# A minibinder against a HigA family antidote protein

The target was a bacterial addiction module antidote protein of the HigA family, and the starting design was a minibinder of 83 residues. All structures and binding outcomes described here are computational predictions, and none has been measured.

Target sequence: MKKLTPIHPGNILLEEFLVPLSINMRQLALAIHVPSGRISQIINGKRDITVNTAYRLGKYFRTGPEFWLNLQQQYNLRINFEDWNQIKSTVPFCDHLAA

Starting design: MSEQEKKLKEMLEEVENSNLSEEAKKAIKDAIRVGVKGSMIVEESEKEWRKERREAFKKFRKVAAENEEEIRPFVGLIGKAFQ

The binder laid its third helix across the target. Ile41 and Val42, in the preceding loop, met the target's N-terminal tail. Along the helix, Arg50, Arg53 and Arg54 faced the target's acidic Glu15 and Glu16, while Phe57, Ile78 and the nearby Phe82 covered a hydrophobic patch formed by the target's Ile12, Phe17, Phe67 and Leu71.

Each round made one or more swaps in the binder and compared the result with the incumbent, the best design up to that point.

## Round 1: p.Arg50Lys

Arg50, in the third helix, formed a salt bridge with the target's Glu15. Its replacement by lysine was computed to be neutral. Lys50 kept the bridge, suggesting that either positive side chain could serve here.

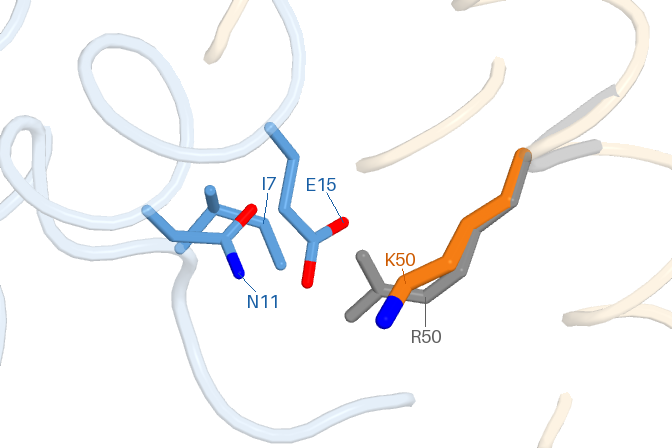
The p.Arg50Lys swap near target Ile7, Asn11 and Glu15, with the old side chain gray, the new one orange and target residues blue. Dashes in these pictures mark polar contacts in a single prediction; the text goes by what most predictions agree on, which may be fewer bonds.

## Round 2: p.Val42Ala and p.Arg61Glu

Val42 rested against the target's Met1. Arg61, in the helix, hydrogen-bonded to the backbone of target Glu16 and lay along Phe17, Pro20 and Leu21. The pair was computed to be unfavorable, and the binder could not be placed reliably. Glutamate cannot donate that hydrogen bond and may have been repelled by the acidic surface, though the alanine could also have contributed.

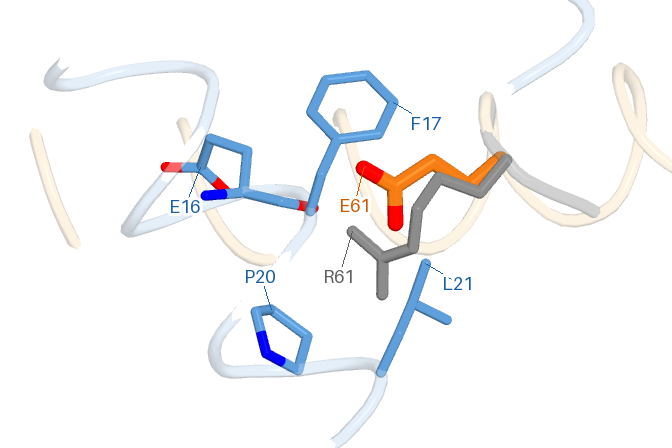
The p.Arg61Glu swap with target Glu16, Phe17, Pro20 and Leu21.

## Round 3: p.Glu46Lys and p.Ile78Phe

Near opposite ends of the helix, Glu46 touched the target's Leu4 and Ile78 its Phe67. These swaps were computed to be unfavorable, leaving the binding mode uncertain. A positive charge near the target's lysine-bearing tail or a bulky ring against its Phe67 might have been responsible.

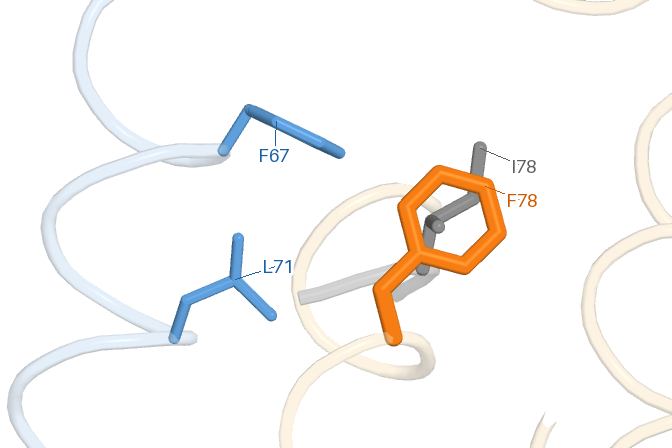
The p.Ile78Phe swap with target Phe67 and Leu71.

## Round 4: p.Val75Arg

Val75 sat late in the helix, against the target's Thr63 and Phe67. Arginine there was computed to be unfavorable, and no dependable complex emerged. A long, charged side chain probably could not fit this close, partly nonpolar contact.

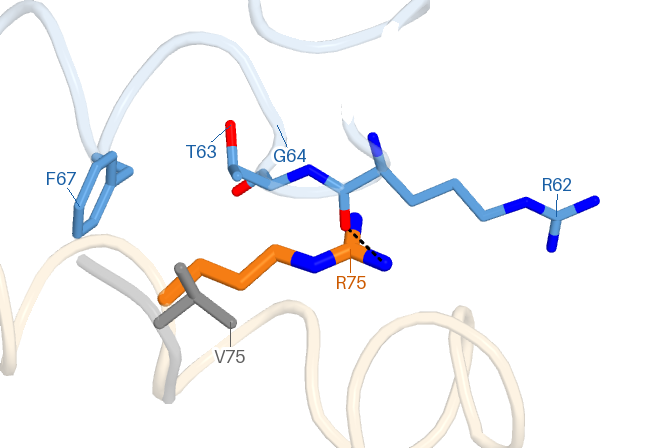
The p.Val75Arg swap with target Arg62, Thr63, Gly64 and Phe67.

## Round 5: p.Glu43Ala

At the start of the helix, Glu43 leaned on the target's Lys2 and shared a backbone hydrogen bond with it. The computed outcome was essentially unchanged. Ala43 gave up the packing but kept the bond, so the glutamate side chain appeared dispensable.

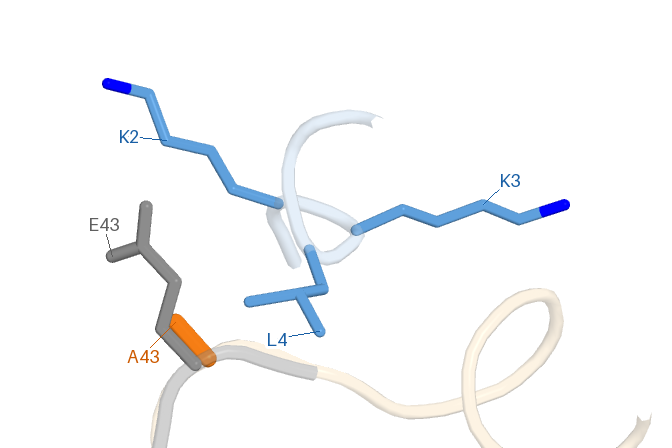
The p.Glu43Ala swap with target Lys2, Lys3 and Leu4.

## Round 6: p.Arg53Lys and p.Ile78Met

Arg53 hydrogen-bonded to the target's Asn11, lay against Ile12 and formed salt bridges with Glu15 and Glu16. Ile78 contacted the target's Phe67. Together the swaps were computed to be unfavorable, with no trustworthy placement of the binder. Lysine may have been unable to reach as many partners as arginine's broad guanidinium group, but the methionine's share was unknown.

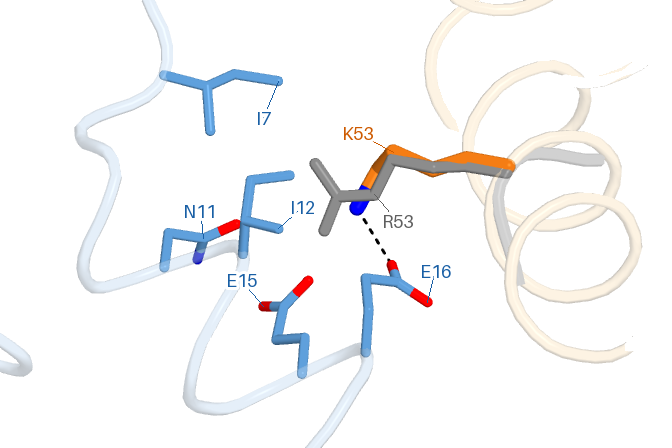
The p.Arg53Lys swap with target Ile7, Asn11, Ile12, Glu15 and Glu16.

## Round 7: p.Val42Thr

Val42, in the loop, made a nonpolar contact with the target's Met1. Threonine, similar in shape but bearing a hydroxyl, was computed to be strongly favorable, and this design became the incumbent. Thr42 still touched Met1, while the binder lost hydrogen bonds from Glu43 to the backbone of target Lys2 and from Arg54 to that of Glu15. These contacts did not explain the large gain.

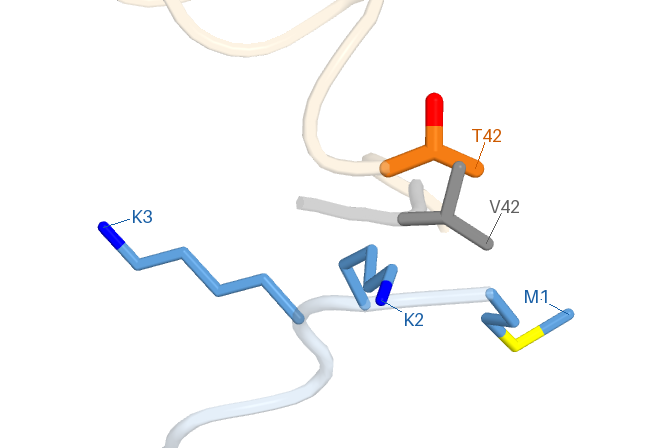
The p.Val42Thr swap with target Met1, Lys2 and Lys3.

## Round 8: p.Glu43Ala and p.Val75Gly

In the new incumbent, Glu43 only grazed the target's Lys2, and Val75 still met its Thr63 and Phe67. Trimming both was computed to make little difference. Ala43 and Gly75 hardly reached those partners, while the binder's Arg54 settled against target Glu16. Position 75 seemed to tolerate lost bulk better than added bulk and charge.

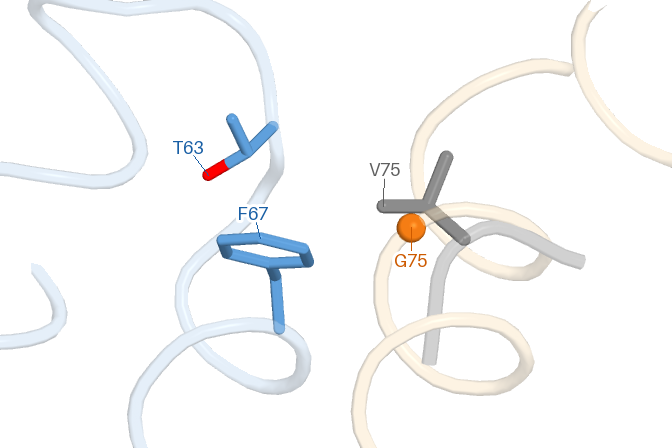
The p.Val75Gly swap with target Thr63 and Phe67.

## Round 9: p.Arg50Val and p.Arg61Tyr

Arg50 paired with the target's Glu15, and Arg61 bonded to the Glu16 backbone while covering Phe17, Pro20 and Leu21. This combination was computed to be strongly unfavorable. Val50 made no lasting contact, and the binder's Arg53 also lost its bridge to Glu15. Tyr61 bonded to the backbone of target Glu16 and Phe17 but no longer covered Pro20. The hydrogen bonds lost in round 7 returned, yet they probably could not offset the removal of positive charge opposite an acidic patch.

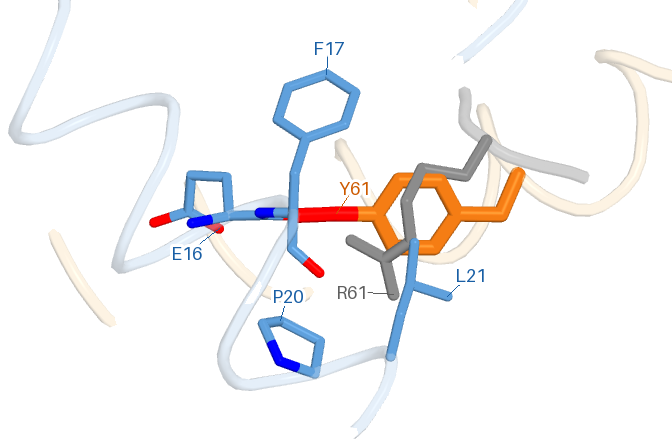
The p.Arg61Tyr swap with target Glu16, Phe17, Pro20 and Leu21.

## Round 10: p.Glu43Leu and p.Ala64Pro

Glu43 brushed the target's Lys2, and Ala64, within the helix, lightly touched its Phe61 and Arg62. The result was computed to be unfavorable. Leu43 lay against target Lys2 and Leu4 and regained the backbone bond, whereas Pro64 had no stable partner. The binder's Ala65 and Glu68 let go of target Arg62, although Glu68 found Lys59 and the binder's Arg72 reached Pro65. Proline may have distorted the helix, but its effect was not isolated.

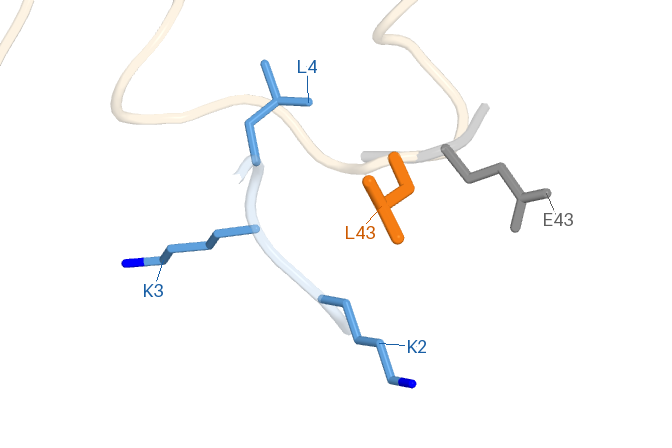
The p.Glu43Leu swap with target Lys2, Lys3 and Leu4.

## Round 11: p.Lys80Gln

Lys80, at the end of the helix, rested on the target's Asn70. Glutamine was computed to be about equivalent. It only skimmed target Asn70 and Gln74, implying that the original contact contributed little.

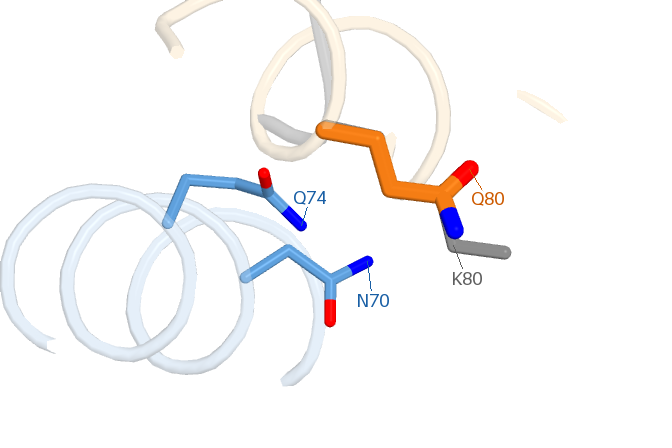
The p.Lys80Gln swap with target Asn70 and Gln74.

## Round 12: p.Ile78Leu

Ile78 lay against the ring of the target's Phe67. The swap to its isomer was computed to be neutral. Leu78 kept the contact, consistent with a site suited to a branched aliphatic side chain of this size.

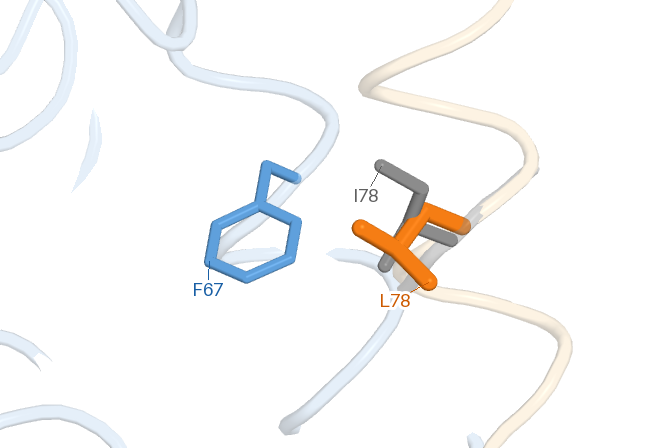
The p.Ile78Leu swap with target Phe67.

## Round 13: p.Lys80His

Histidine replaced the lysine that touched the target's Asn70. No appreciable change was computed. His80 hydrogen-bonded to target Gln74, while the binder's Val75 lost contact with Thr63. This edge position seemed to accept varied polar residues.

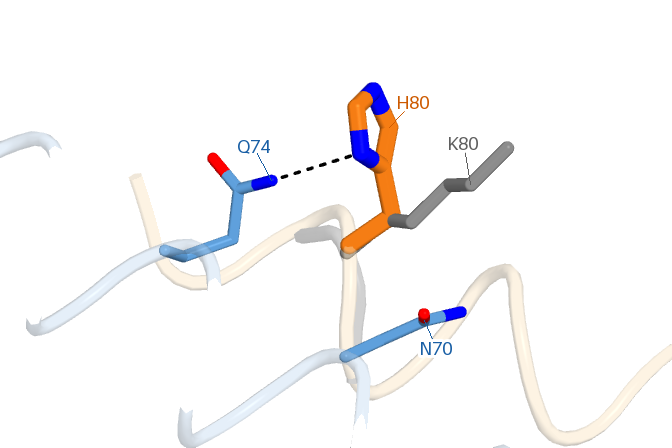
The p.Lys80His swap with target Asn70 and Gln74.

## Round 14: p.Arg61Met and p.Ala65Gln

Arg61 spanned the target's Glu16 backbone, Phe17, Pro20 and Leu21, and the backbone of Ala65 hydrogen-bonded to target Arg62. Changing both was computed to be unfavorable. Met61 retained only Phe17, and Gln65 scarcely met Arg62. The binder's Arg54 gained contacts with target Pro20 and the Glu15 backbone, apparently too little to make up for the lost hydrogen bonds and packing.

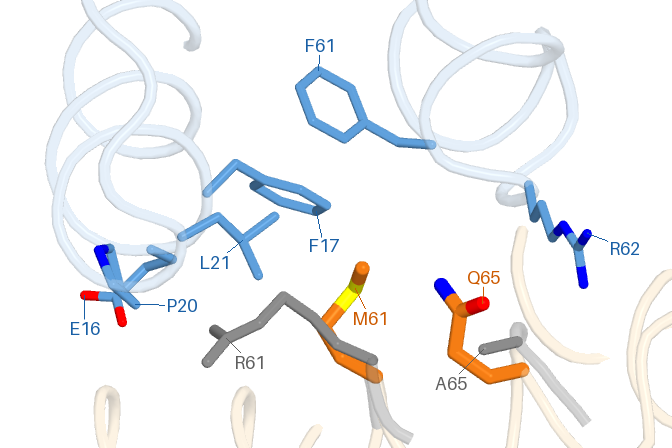
The p.Arg61Met and p.Ala65Gln swaps with target Glu16, Phe17, Pro20, Leu21, Phe61 and Arg62.

## Round 15: p.Phe60Tyr

Phe60, midway along the helix, contacted the target's Thr63. Adding a hydroxyl was computed to be unfavorable, even though Tyr60 kept that contact and bonded to the backbone of target Arg62. The cost of stripping water from the hydroxyl may have exceeded the value of the bond.

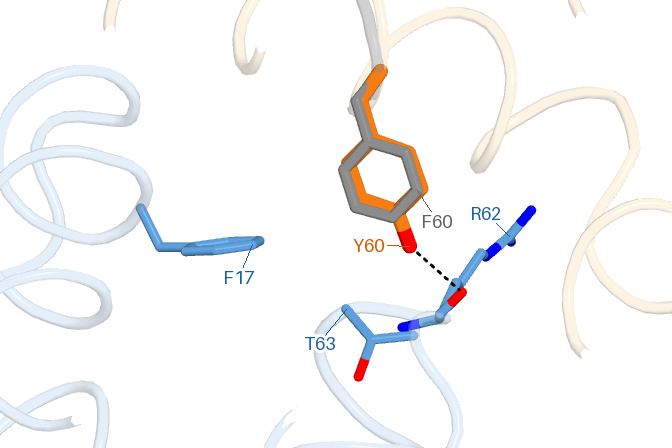
The p.Phe60Tyr swap with target Phe17, Arg62 and Thr63.

## Round 16: p.Ile41Ala and p.Val75Thr

In the incumbent, loop residue Ile41 made only glancing contact with the target's Lys3 and Leu4, while Val75 sat against its Thr63 and Phe67. The pair was computed to be favorable and gave a new incumbent, which retained Thr42. Ala41 nestled against target Leu4 with a backbone-to-backbone hydrogen bond, and Thr75 bonded to the Thr63 backbone. The binder's Glu43 recovered its bond to target Lys2, and Glu44 touched Met1. Alanine may have let the tail approach more closely while threonine added a bond without extra bulk, but neither was tested alone.

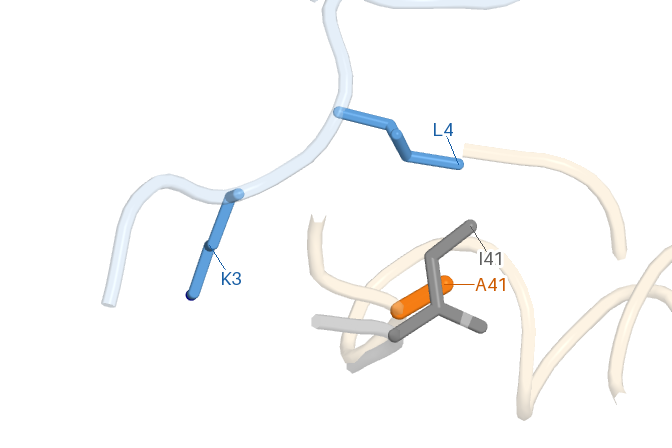
The p.Ile41Ala swap with target Lys3 and Leu4.

## Round 17: p.Glu43Asp and p.Arg54His

Glu43 now lay against the target's Lys2 and bonded to its backbone, whereas Arg54 was only loosely near target Glu16. The swaps were computed to be neutral. Asp43 kept just the backbone bond, and His54 met Glu16 with packing and a hydrogen bond. Neither original side chain appeared essential.

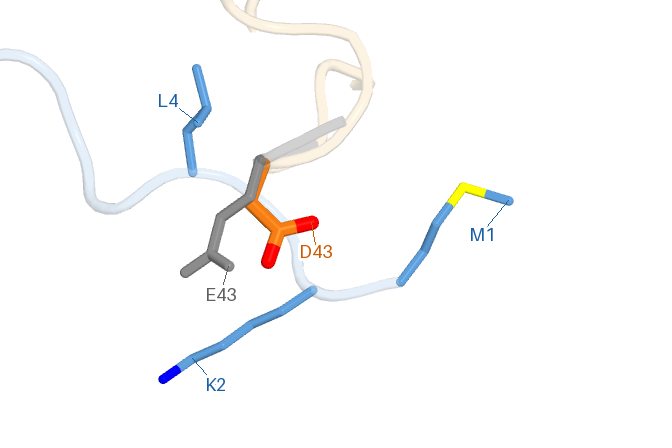
The p.Glu43Asp swap with target Met1, Lys2 and Leu4.

## Round 18: p.Glu44Asp

Glu44, early in the helix, touched the target's Met1. Shortening it left the computed outcome about the same. Asp44 had no persistent partner, so that contact was probably minor.

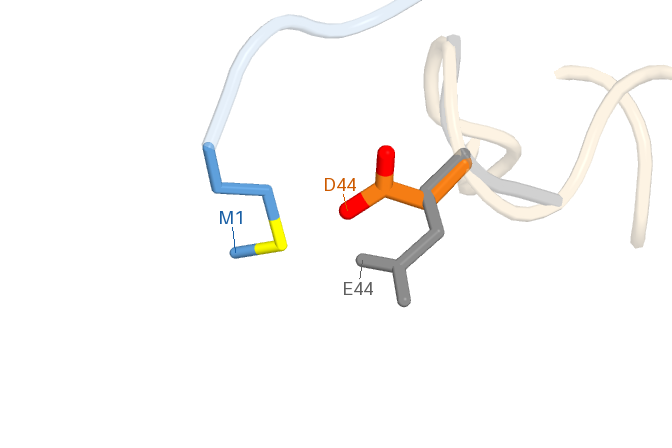
The p.Glu44Asp swap with target Met1.

## The final design

The best design came from round 16 and carried p.Ile41Ala, p.Val42Thr and p.Val75Thr. Its binding was computed to be far more favorable than that of the starting design, and its interface was predicted with confidence.

Final design: MSEQEKKLKEMLEEVENSNLSEEAKKAIKDAIRVGVKGSMATEESEKEWRKERREAFKKFRKVAAENEEEIRPFTGLIGKAFQ

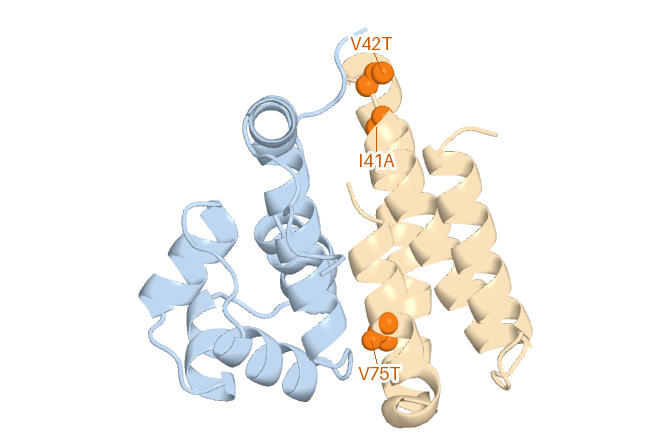
The whole final complex, with the target pale blue, the binder pale orange and side chains that differ from the start shown as orange spheres.

## What the target wants from a binder

Along the target's N-terminal tail, the predictions favored backbone pairing from binder positions 41 and 43, with threonine at 42. Alanine at 41 was favorable together with threonine at 75, whose hydroxyl could reach the backbone of target Thr63.

Opposite the target's Glu15 and Glu16, they favored positive charge: arginine or lysine at 50, and arginine at 53 and 61. Every design that replaced Arg53 or Arg61 fared worse, although each also carried another swap.

The modelled hydrophobic contacts came largely from the binder's Trp49, Phe57 and Phe82, which were never varied, along with phenylalanine at 60 and isoleucine or leucine at 78. Positions 43, 44, 54 and 80 tolerated change.

The predictions argued against arginine at 75 and tyrosine at 60. On the weaker evidence of paired swaps, they also discouraged proline at 64, phenylalanine or methionine at 78, lysine at 46 and glutamine at 65.